# Nanobody variants against a Moraxellaceae thiol:disulfide interchange protein

The nanobody covered the surface around the Cys-Pro-Tyr-Cys motif of a thiol:disulfide interchange protein from Moraxellaceae. Here a helix carrying proline, tyrosine and arginine met loops that offered hydrophobic side chains and exposed backbone. The structures and outcomes described here were all computed, so every statement about binding is a prediction.

Target sequence: MDFNELPFQHAIEFKQGDGSRQLAVFSDPECPYCQRLESELAKLDNVSIHVFQFPLTQLHPNADRITRKIWCSPDRAAAWRDYLIQQIEPDNSADCENPVEANIQLGQVLGVNGTPTLMLSNGKLIAGVASADEIAALLA

Starting nanobody: QLQLVESGGGLVQAGGSMRLSCAASGTISDAEVGWHRQAPGKQRELVAKIFDDSTKYDDSVKGRFTISRDNTKNTVYLQMNSLKVEDTAVYYCAAAGGPNLADYYWGQGTQVTVSS

Predicted complex (target, then binder):
Amino acid sequence: MDFNELPFQHAIEFKQGDGSRQLAVFSDPECPYCQRLESELAKLDNVSIHVFQFPLTQLHPNADRITRKIWCSPDRAAAWRDYLIQQIEPDNSADCENPVEANIQLGQVLGVNGTPTLMLSNGKLIAGVASADEIAALLA
Amino acid sequence: QLQLVESGGGLVQAGGSMRLSCAASGTISDAEVGWHRQAPGKQRELVAKIFDDSTKYDDSVKGRFTISRDNTKNTVYLQMNSLKVEDTAVYYCAAAGGPNLADYYWGQGTQVTVSS
């Protein structure tokens, strides 16, 4: 699957700077490596970041509930970073339709075996946390 | 591949104490490590986890169980105090399989049986 064929309507969007470079991330809000990565992603400039929520509920029992609360928030991007960086949980009933099952299936098709996993615009997958400098180099 | 071996399980009377050990075949100092349990007829559930100096506990065990890590021995412990019959389960250790990635390896499990 090409990067441009990703179902971006199922992602949480972060446009930073002019948004000229593209990055997709499969991320679990309860994964400590994903939480570290989110702080690094926030430092990037001139990038559009597409976060596909990928809760590993068998490992992190609260992941599904937290994921749904974030998706049902009025500002998903703010809620995502509030949770991953500051552990601020959204205050809602999580009753809305969400793309979580679709995101899990997408990750399986792409070969995402853990979180976080980054996908570059050329389709390359990078498993694990990287620093902002390392990511910027990969986007160059 | 990372191998995890649990030990320390057995039979204990309610109100008693027991310590479980999870020995890893490699370095786990930067890994997320957790104890999970599966009681008869129930789903496997997280009991406690440790990442760096941060610990988290299931509400049912908070105040009674303590997770700790000895990085010099590549070992994680679960100290279980004030044991209840409902703590009876197979206890599994799980640890991240690689640096900076939540892709877990699981041990074989150790049985804990709490009698009244």
């Amino acid at each position: 699957m090409d990067f441009n064929e990703l179902p971006f309507q199922h992602a949480i969007e972060f446009k930073q700077g002019d948004g000229s470079r593209q990055l997709a991330v499969f991320s679990d809000p309860e994964c400590p490596y994903c939480q570290r990565l989110e702080s690094e992603l926030a430092k990037l400039d001139n990038v559009s970041i597409h976060v596909f929520q990928f809760p590993l509920t068998q490992l992190h029992p609260n992941a599904d509930r937290i994921t749904r609360k974030i998706w049902c928030s009025p500002d998903r991007a703010a809620a995502w970073r509030d949770y991953l960086i500051q552990q601020i949980e959204p205050d809602n009933s999580a009753d809305c339709e969400n793309p979580v099952e679709a995101n899990i299936q997408l990750g399986q098709v792409l070969g995402v075996n853990g979180t976080p996993t980054l996908m570059l615009s050329n389709g390359k997958l990078i498993a694990g946390v990287a620093s902002a400098d390392e990511i910027a180099a990969l986007l160059a | 591949q990372l191998q995890l071996v649990e030990s320390g399980g057995g039979l204990v009377q309610a109100g008693g104490s027991m310590r479980l050990s999870c020995a890893a075949s490699g370095t786990i100092s930067d890994a997320e490590v957790g104890w999970h349990r599966q009681a008869p007829g129930k789903q496997r559930e997280l009991v406690a986890k440790i990442f760096d100096d941060s610990t988290k506990y299931d509400d049912s065990v908070k105040g009674r169980f303590t997770i700790s890590r000895d990085n010099t021995k590549n070992t994680v412990y679960l100290q279980m105090n004030s044991l209840k019959v409902e703590d009876t389960a197979v206890y599994y250790c799980a640890a991240a399989g690689g640096p900076n990635l939540a892709d877990y390896y699981w041990g074989q499990g150790t049985q804990v049986t709490v009698s009244s």

Numbering is sequential along each chain. Initially, the binder's CDR2 placed F51 against target P32, Y33 and R36, and D52 formed a salt bridge with that arginine. In CDR1, E32 hydrogen-bonded to target H60, while CDR3 reached target Y33, L59, T115, A127 and V129. Each round was compared with the parent sequence, the best design up to that point, and only an improvement replaced it.

## 1. A96R

With A96R in CDR3, the modelled interface deteriorated. Alanine had rested against target Y33, whereas the arginine variant could not be placed reliably. A long, charged side chain may have been hard to accommodate in this version of the loop.

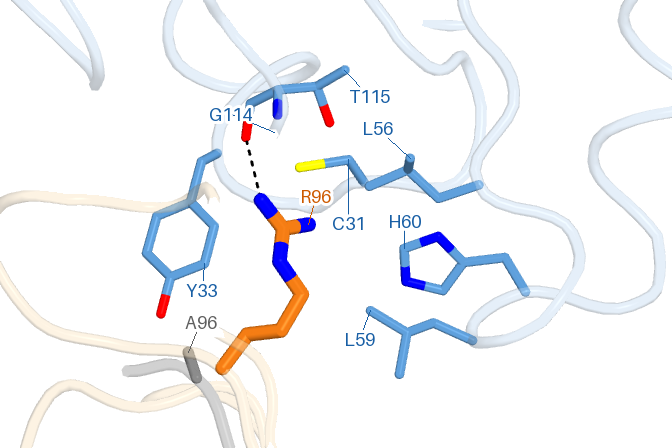
A96R near target Y33, L59 and T115, with the old side chain gray, the new one orange and target residues blue. Throughout, dashed lines are the polar contacts of just the one model drawn; the discussion ignores those that don't recur across predictions.

## 2. D30G/D52E/A96R/G97L

The combination D30G/D52E/A96R/G97L improved the modelled interface and became the parent sequence. In a shifted pose, binder R96 lay against target Y33 and L59 and hydrogen-bonded to T115, including its backbone. Binder E52 preserved the salt bridge to target R36, while G30 in CDR1 and L97 in CDR3 only grazed Y33.

Elsewhere, binder K56 gained a hydrogen bond to target Y83, and binder P99 met Y33 and paired backbones with T115. Binder E32 lost its backbone bond to Y33, and framework W106 left L59. Since A96R alone had fared worse, arginine's fit probably depended on the accompanying substitutions.

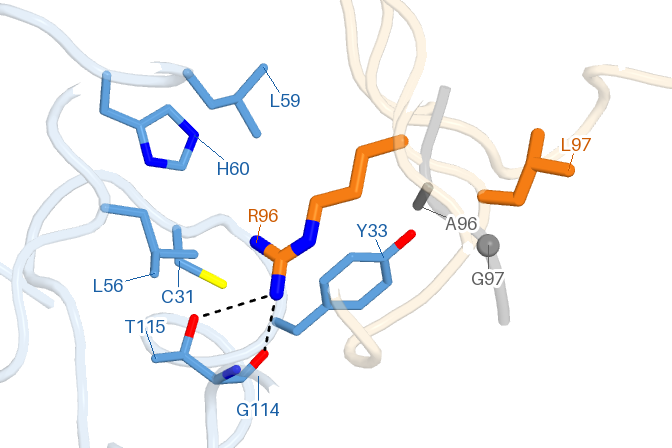
A96R and G97L near target Y33, L59 and T115.

## 3. G30D/R96G/L97I/L101W

After G30D/R96G/L97I/L101W, the modelled interface was essentially unchanged, and the parent sequence stayed. Glycine gave up the arginine's packing and hydrogen bonds, while binder positions 30 and 97 contributed little contact.

In CDR3, L101 had touched target L56, N113 and G114; tryptophan instead lay against C31, P32, Y33, L56 and L59. Binder N100 also took over the backbone bond to target T115 from P99. Aromatic packing on this hydrophobic patch may have offset the losses.

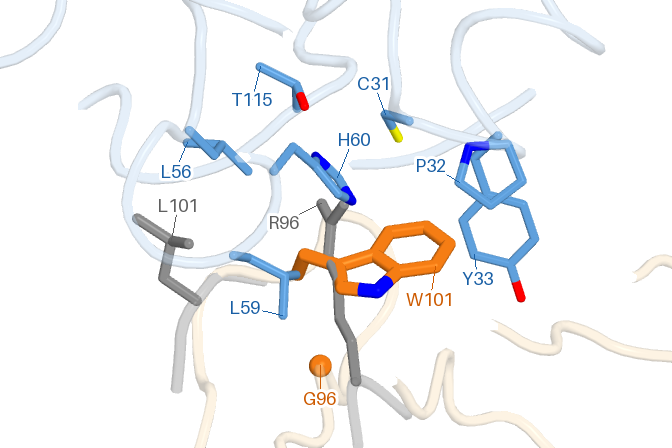
L101W and R96G near target C31, P32, Y33 and L59.

## 4. R96V/P99M

R96V/P99M made the modelled interface deteriorate sharply, leaving no dependable pose. In the parent, both CDR3 residues had contacted target Y33 and hydrogen-bonded to T115. Valine cannot make arginine's side-chain bonds, and removing proline may have loosened the loop, but the effects were not separated.

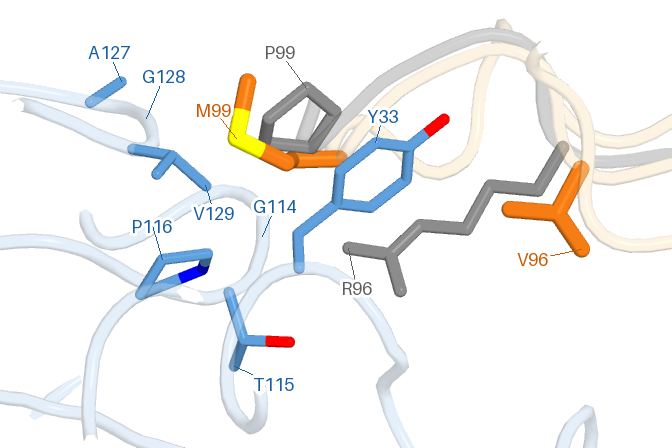
P99M and R96V near target Y33, T115 and G128.

## 5. G30Y

The CDR1 substitution G30Y caused the modelled interface to deteriorate. Glycine and tyrosine alike only brushed target Y33, so the contacts did not explain the result.

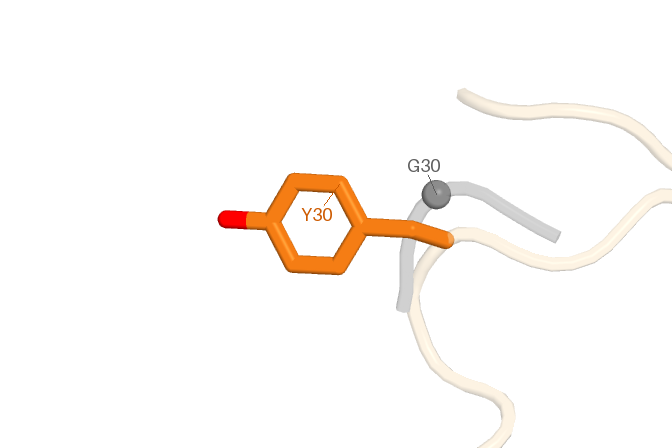
G30Y, with no target residue close enough to be drawn.

## 6. R96I

With R96I, the modelled interface deteriorated severely. No reliable complex emerged. Isoleucine cannot reproduce arginine's hydrogen bonds to target T115, and its branching near the backbone may have fitted poorly beside target Y33 and L59.

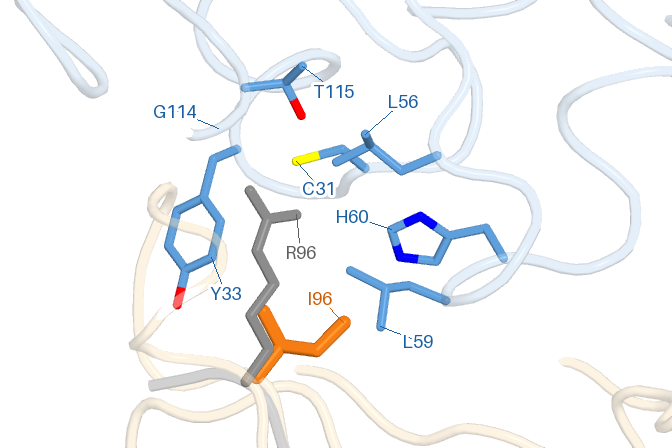
R96I near target Y33, L59 and T115.

## 7. F51V

F51V in CDR2 brought a large deterioration in the modelled interface. Phenylalanine had spanned P32, Y33 and R36 on the target helix, and the valine variant had no trustworthy placement. The short side chain probably could not replace the ring's broad surface.

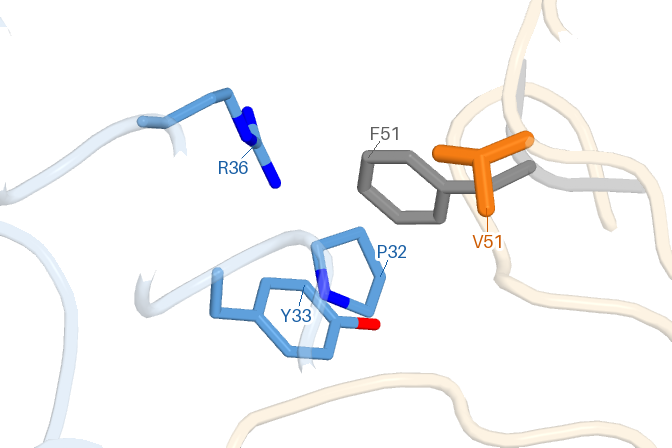
F51V beside target P32, Y33 and R36.

## 8. N100H

Under N100H in CDR3, the modelled interface deteriorated. Histidine packed against and hydrogen-bonded to target N113, which asparagine had hardly reached, but framework L46 lost contact with target P61. The local gain may have come at the expense of the binder's overall seating.

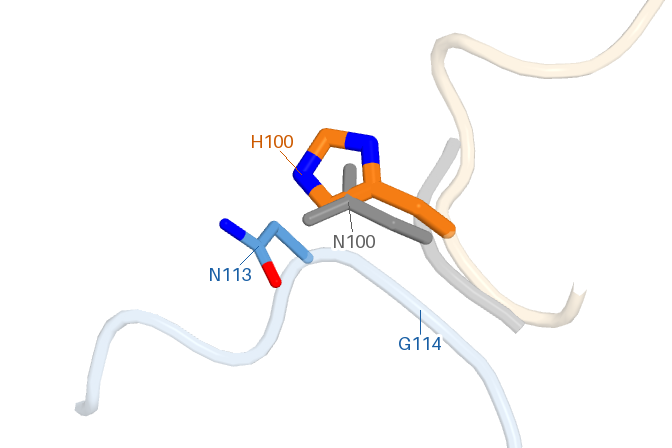
N100H beside target N113 and G114.

## 9. R96T/N100V

The pair R96T/N100V led to a deterioration of the modelled interface. Valine gained packing against target G114, T115 and G128, but threonine merely skimmed Y33 and lacked arginine's bonds to T115. Binder E32, P99 and L101 also lost packing against target H60, Y33 and G114, respectively. These losses apparently outweighed the gain.

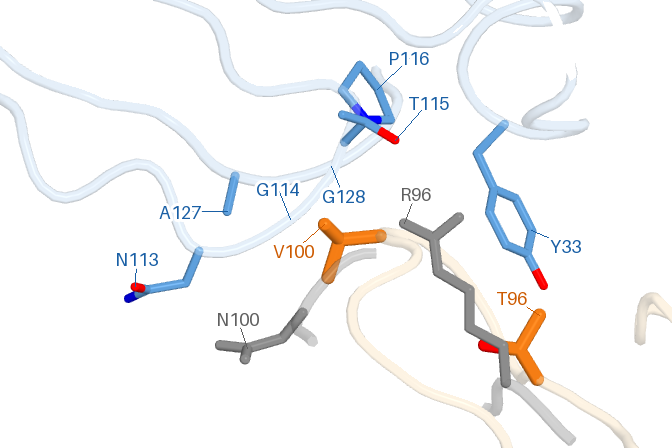
R96T and N100V near target Y33, G114, T115 and G128.

## 10. R96K/Y104F

Following R96K/Y104F in CDR3, the modelled interface deteriorated greatly, and the pose became uncertain. Lysine kept the charge but lacked the guanidinium group suited to bonding with target T115. Phenylalanine removed the hydroxyl from a ring that had rested on target L59. Either change could have been responsible.

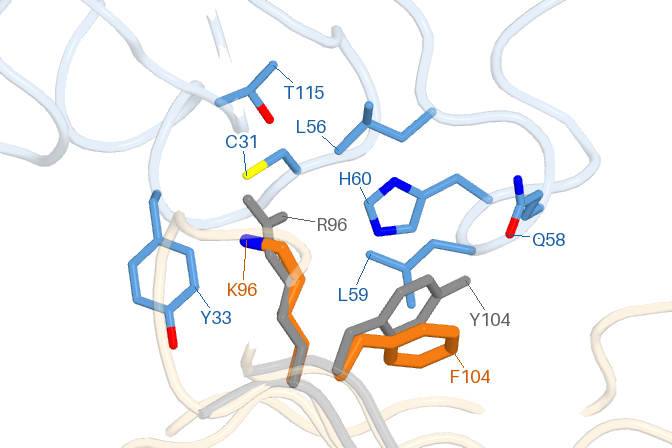
R96K and Y104F near target Y33, Q58, L59 and T115.

## 11. E32M/F51W/E52Y/P99I

E32M/F51W/E52Y/P99I altered all three CDRs, and the modelled interface deteriorated steeply. The substitutions removed the carboxylates that had bonded to target H60 and R36, enlarged the ring against the helix, and replaced the proline beside target Y33 and G128. Without a credible pose, no single cause could be identified.

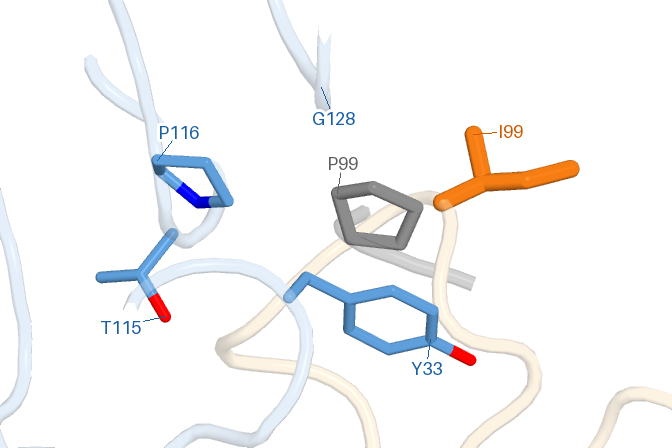
P99I near target Y33, T115 and G128, with the variant laid onto the parent's pose.

## 12. F51M

With F51M, the modelled interface deteriorated heavily, and the binder could not be positioned with confidence. Methionine is hydrophobic and longer than valine, yet it too fell short. This suggested that target P32, Y33 and R36 favored a flat aromatic partner.

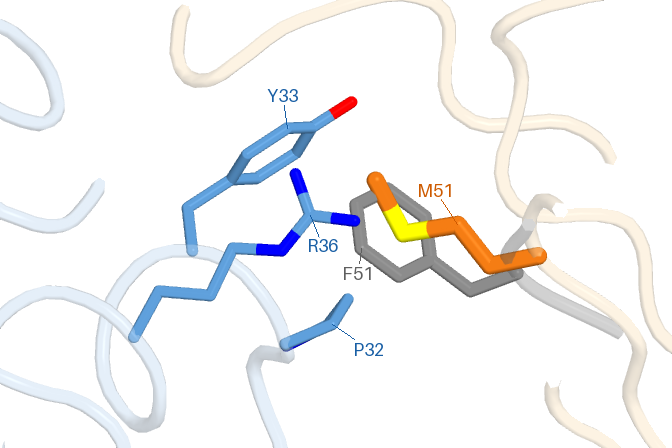
F51M beside target P32, Y33 and R36.

## 13. K56G/A94E/L97Y/Y104F

K56G/A94E/L97Y/Y104F produced a major deterioration in the modelled interface, with no settled pose. Glycine removed the CDR2 lysine that had formed a salt bridge with target E30 and a hydrogen bond with Y83. In CDR3, A94E introduced a charge near hydrophobic target L59, Y104F altered a ring touching it, and L97Y added bulk near Y33. The charge changes were plausible causes, though neither was tested alone.

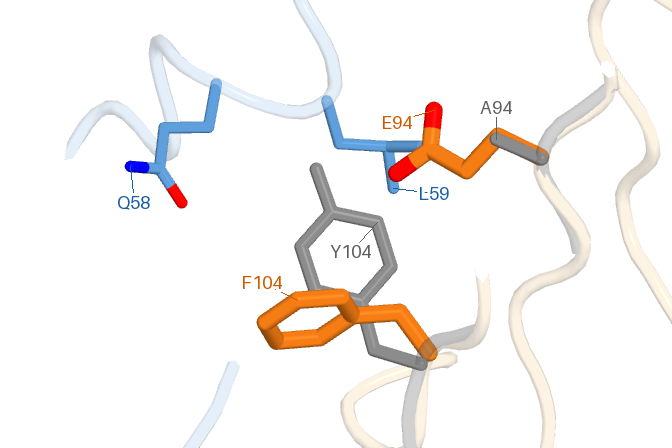
Y104F and A94E near target Q58 and L59, with the variant laid onto the parent's pose.

## 14. E52S/R96T

After E52S/R96T, the modelled interface deteriorated drastically and no convincing complex remained. The parent's side chains had supplied a salt bridge to target R36 and hydrogen bonds to T115. Two short, neutral replacements probably could not maintain those links.

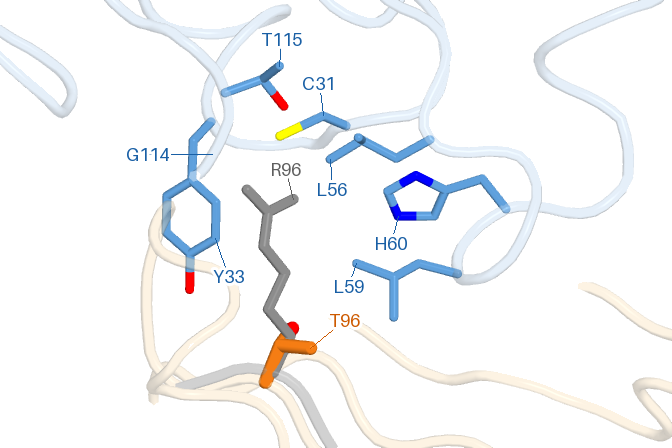
R96T near target Y33, L59 and T115.

## 15. R96A/Y104L

With R96A/Y104L, the modelled interface improved, and both substitutions entered the parent sequence. Alanine only lightly touched target Y33 and L59 and gave up the bonds to T115, while leucine maintained tyrosine's contact with L59.

The contacts did not explain the gain, although leucine may have matched that aliphatic surface better. Arginine was evidently dispensable in this setting, so its lost bonds were probably not the whole explanation for earlier results at binder position 96.

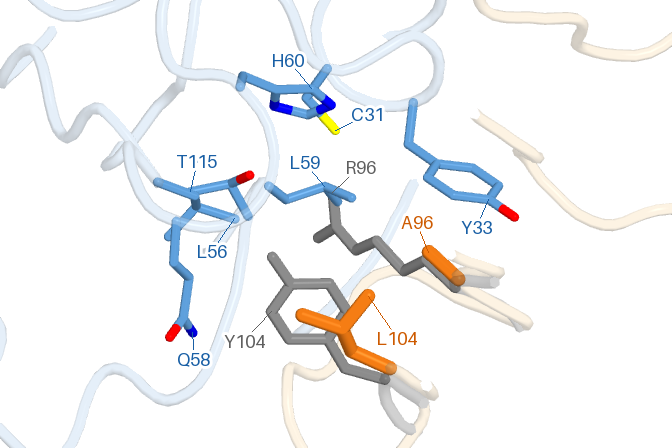
R96A and Y104L near target Y33, Q58, L59 and T115.

## 16. L101F

L101F improved the modelled interface greatly and was carried forward. Leucine had contacted target L56 and N113, pairing backbones with the latter. Phenylalanine instead settled against C31, P32, Y33 and L59, much as tryptophan had in round 3.

Binder P99 traded its contacts with target Y33 and T115 for A127, binder N100 hydrogen-bonded to N113, and binder A96 closed against L59. Binder F51 lost its contact with R36. This single substitution accounted for the gain, probably because its ring fitted the hydrophobic patch around the cysteine motif.

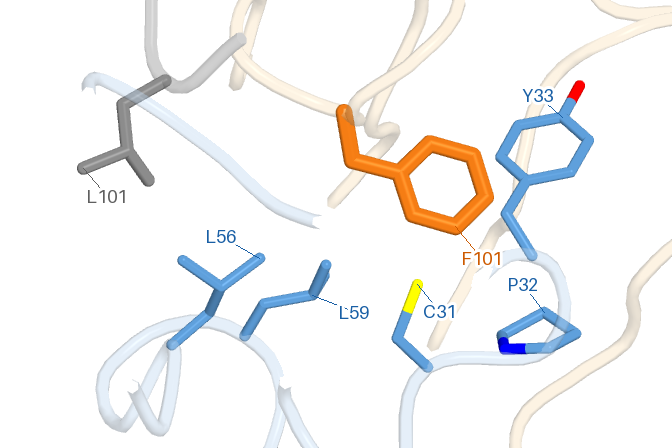
L101F near target C31, P32, Y33 and L59, with the old binder laid onto the new pose.

## What the target wants from a binder

The best-ranked variant came from round 16. It differed from the start by D30G/D52E/G97L/L101F/Y104L, and its modelled interface was much improved and confidently predicted.

Final nanobody: QLQLVESGGGLVQAGGSMRLSCAASGTISGAEVGWHRQAPGKQRELVAKIFEDSTKYDDSVKGRFTISRDNTKNTVYLQMNSLKVEDTAVYYCAAALGPNFADLYWGQGTQVTVSS

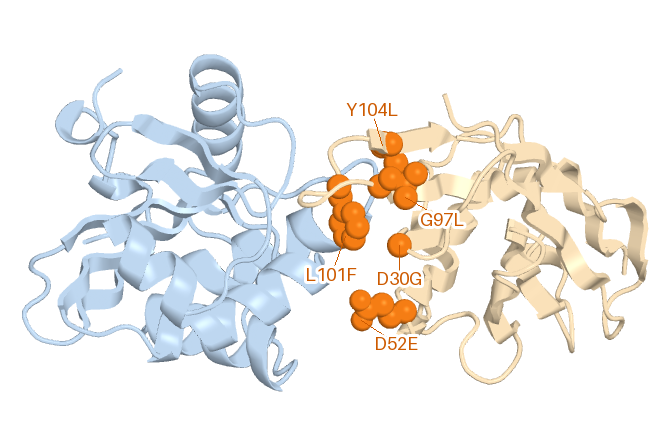
The final complex, with the target pale blue, the binder pale orange and side chains that differ from the start as orange spheres.

The predictions favored two aromatic anchors on the binder: F101 against target C31, P32, Y33 and L59, and F51 against P32 and Y33. Around them, the preferred design had acidic side chains at binder positions 32 and 52 for target H60 and R36, and lysine at 56 for target E30 and Y83. Those charges were removed only in combinations, so their individual importance remained uncertain.

In CDR3, the predictions favored a small alanine at 96 together with leucine at 104, and retained P99 and N100 along the target's A127 and N113–T117 stretch. They argued against valine or methionine at binder position 51, β-branched residues at 96, tyrosine at 30 and histidine at 100.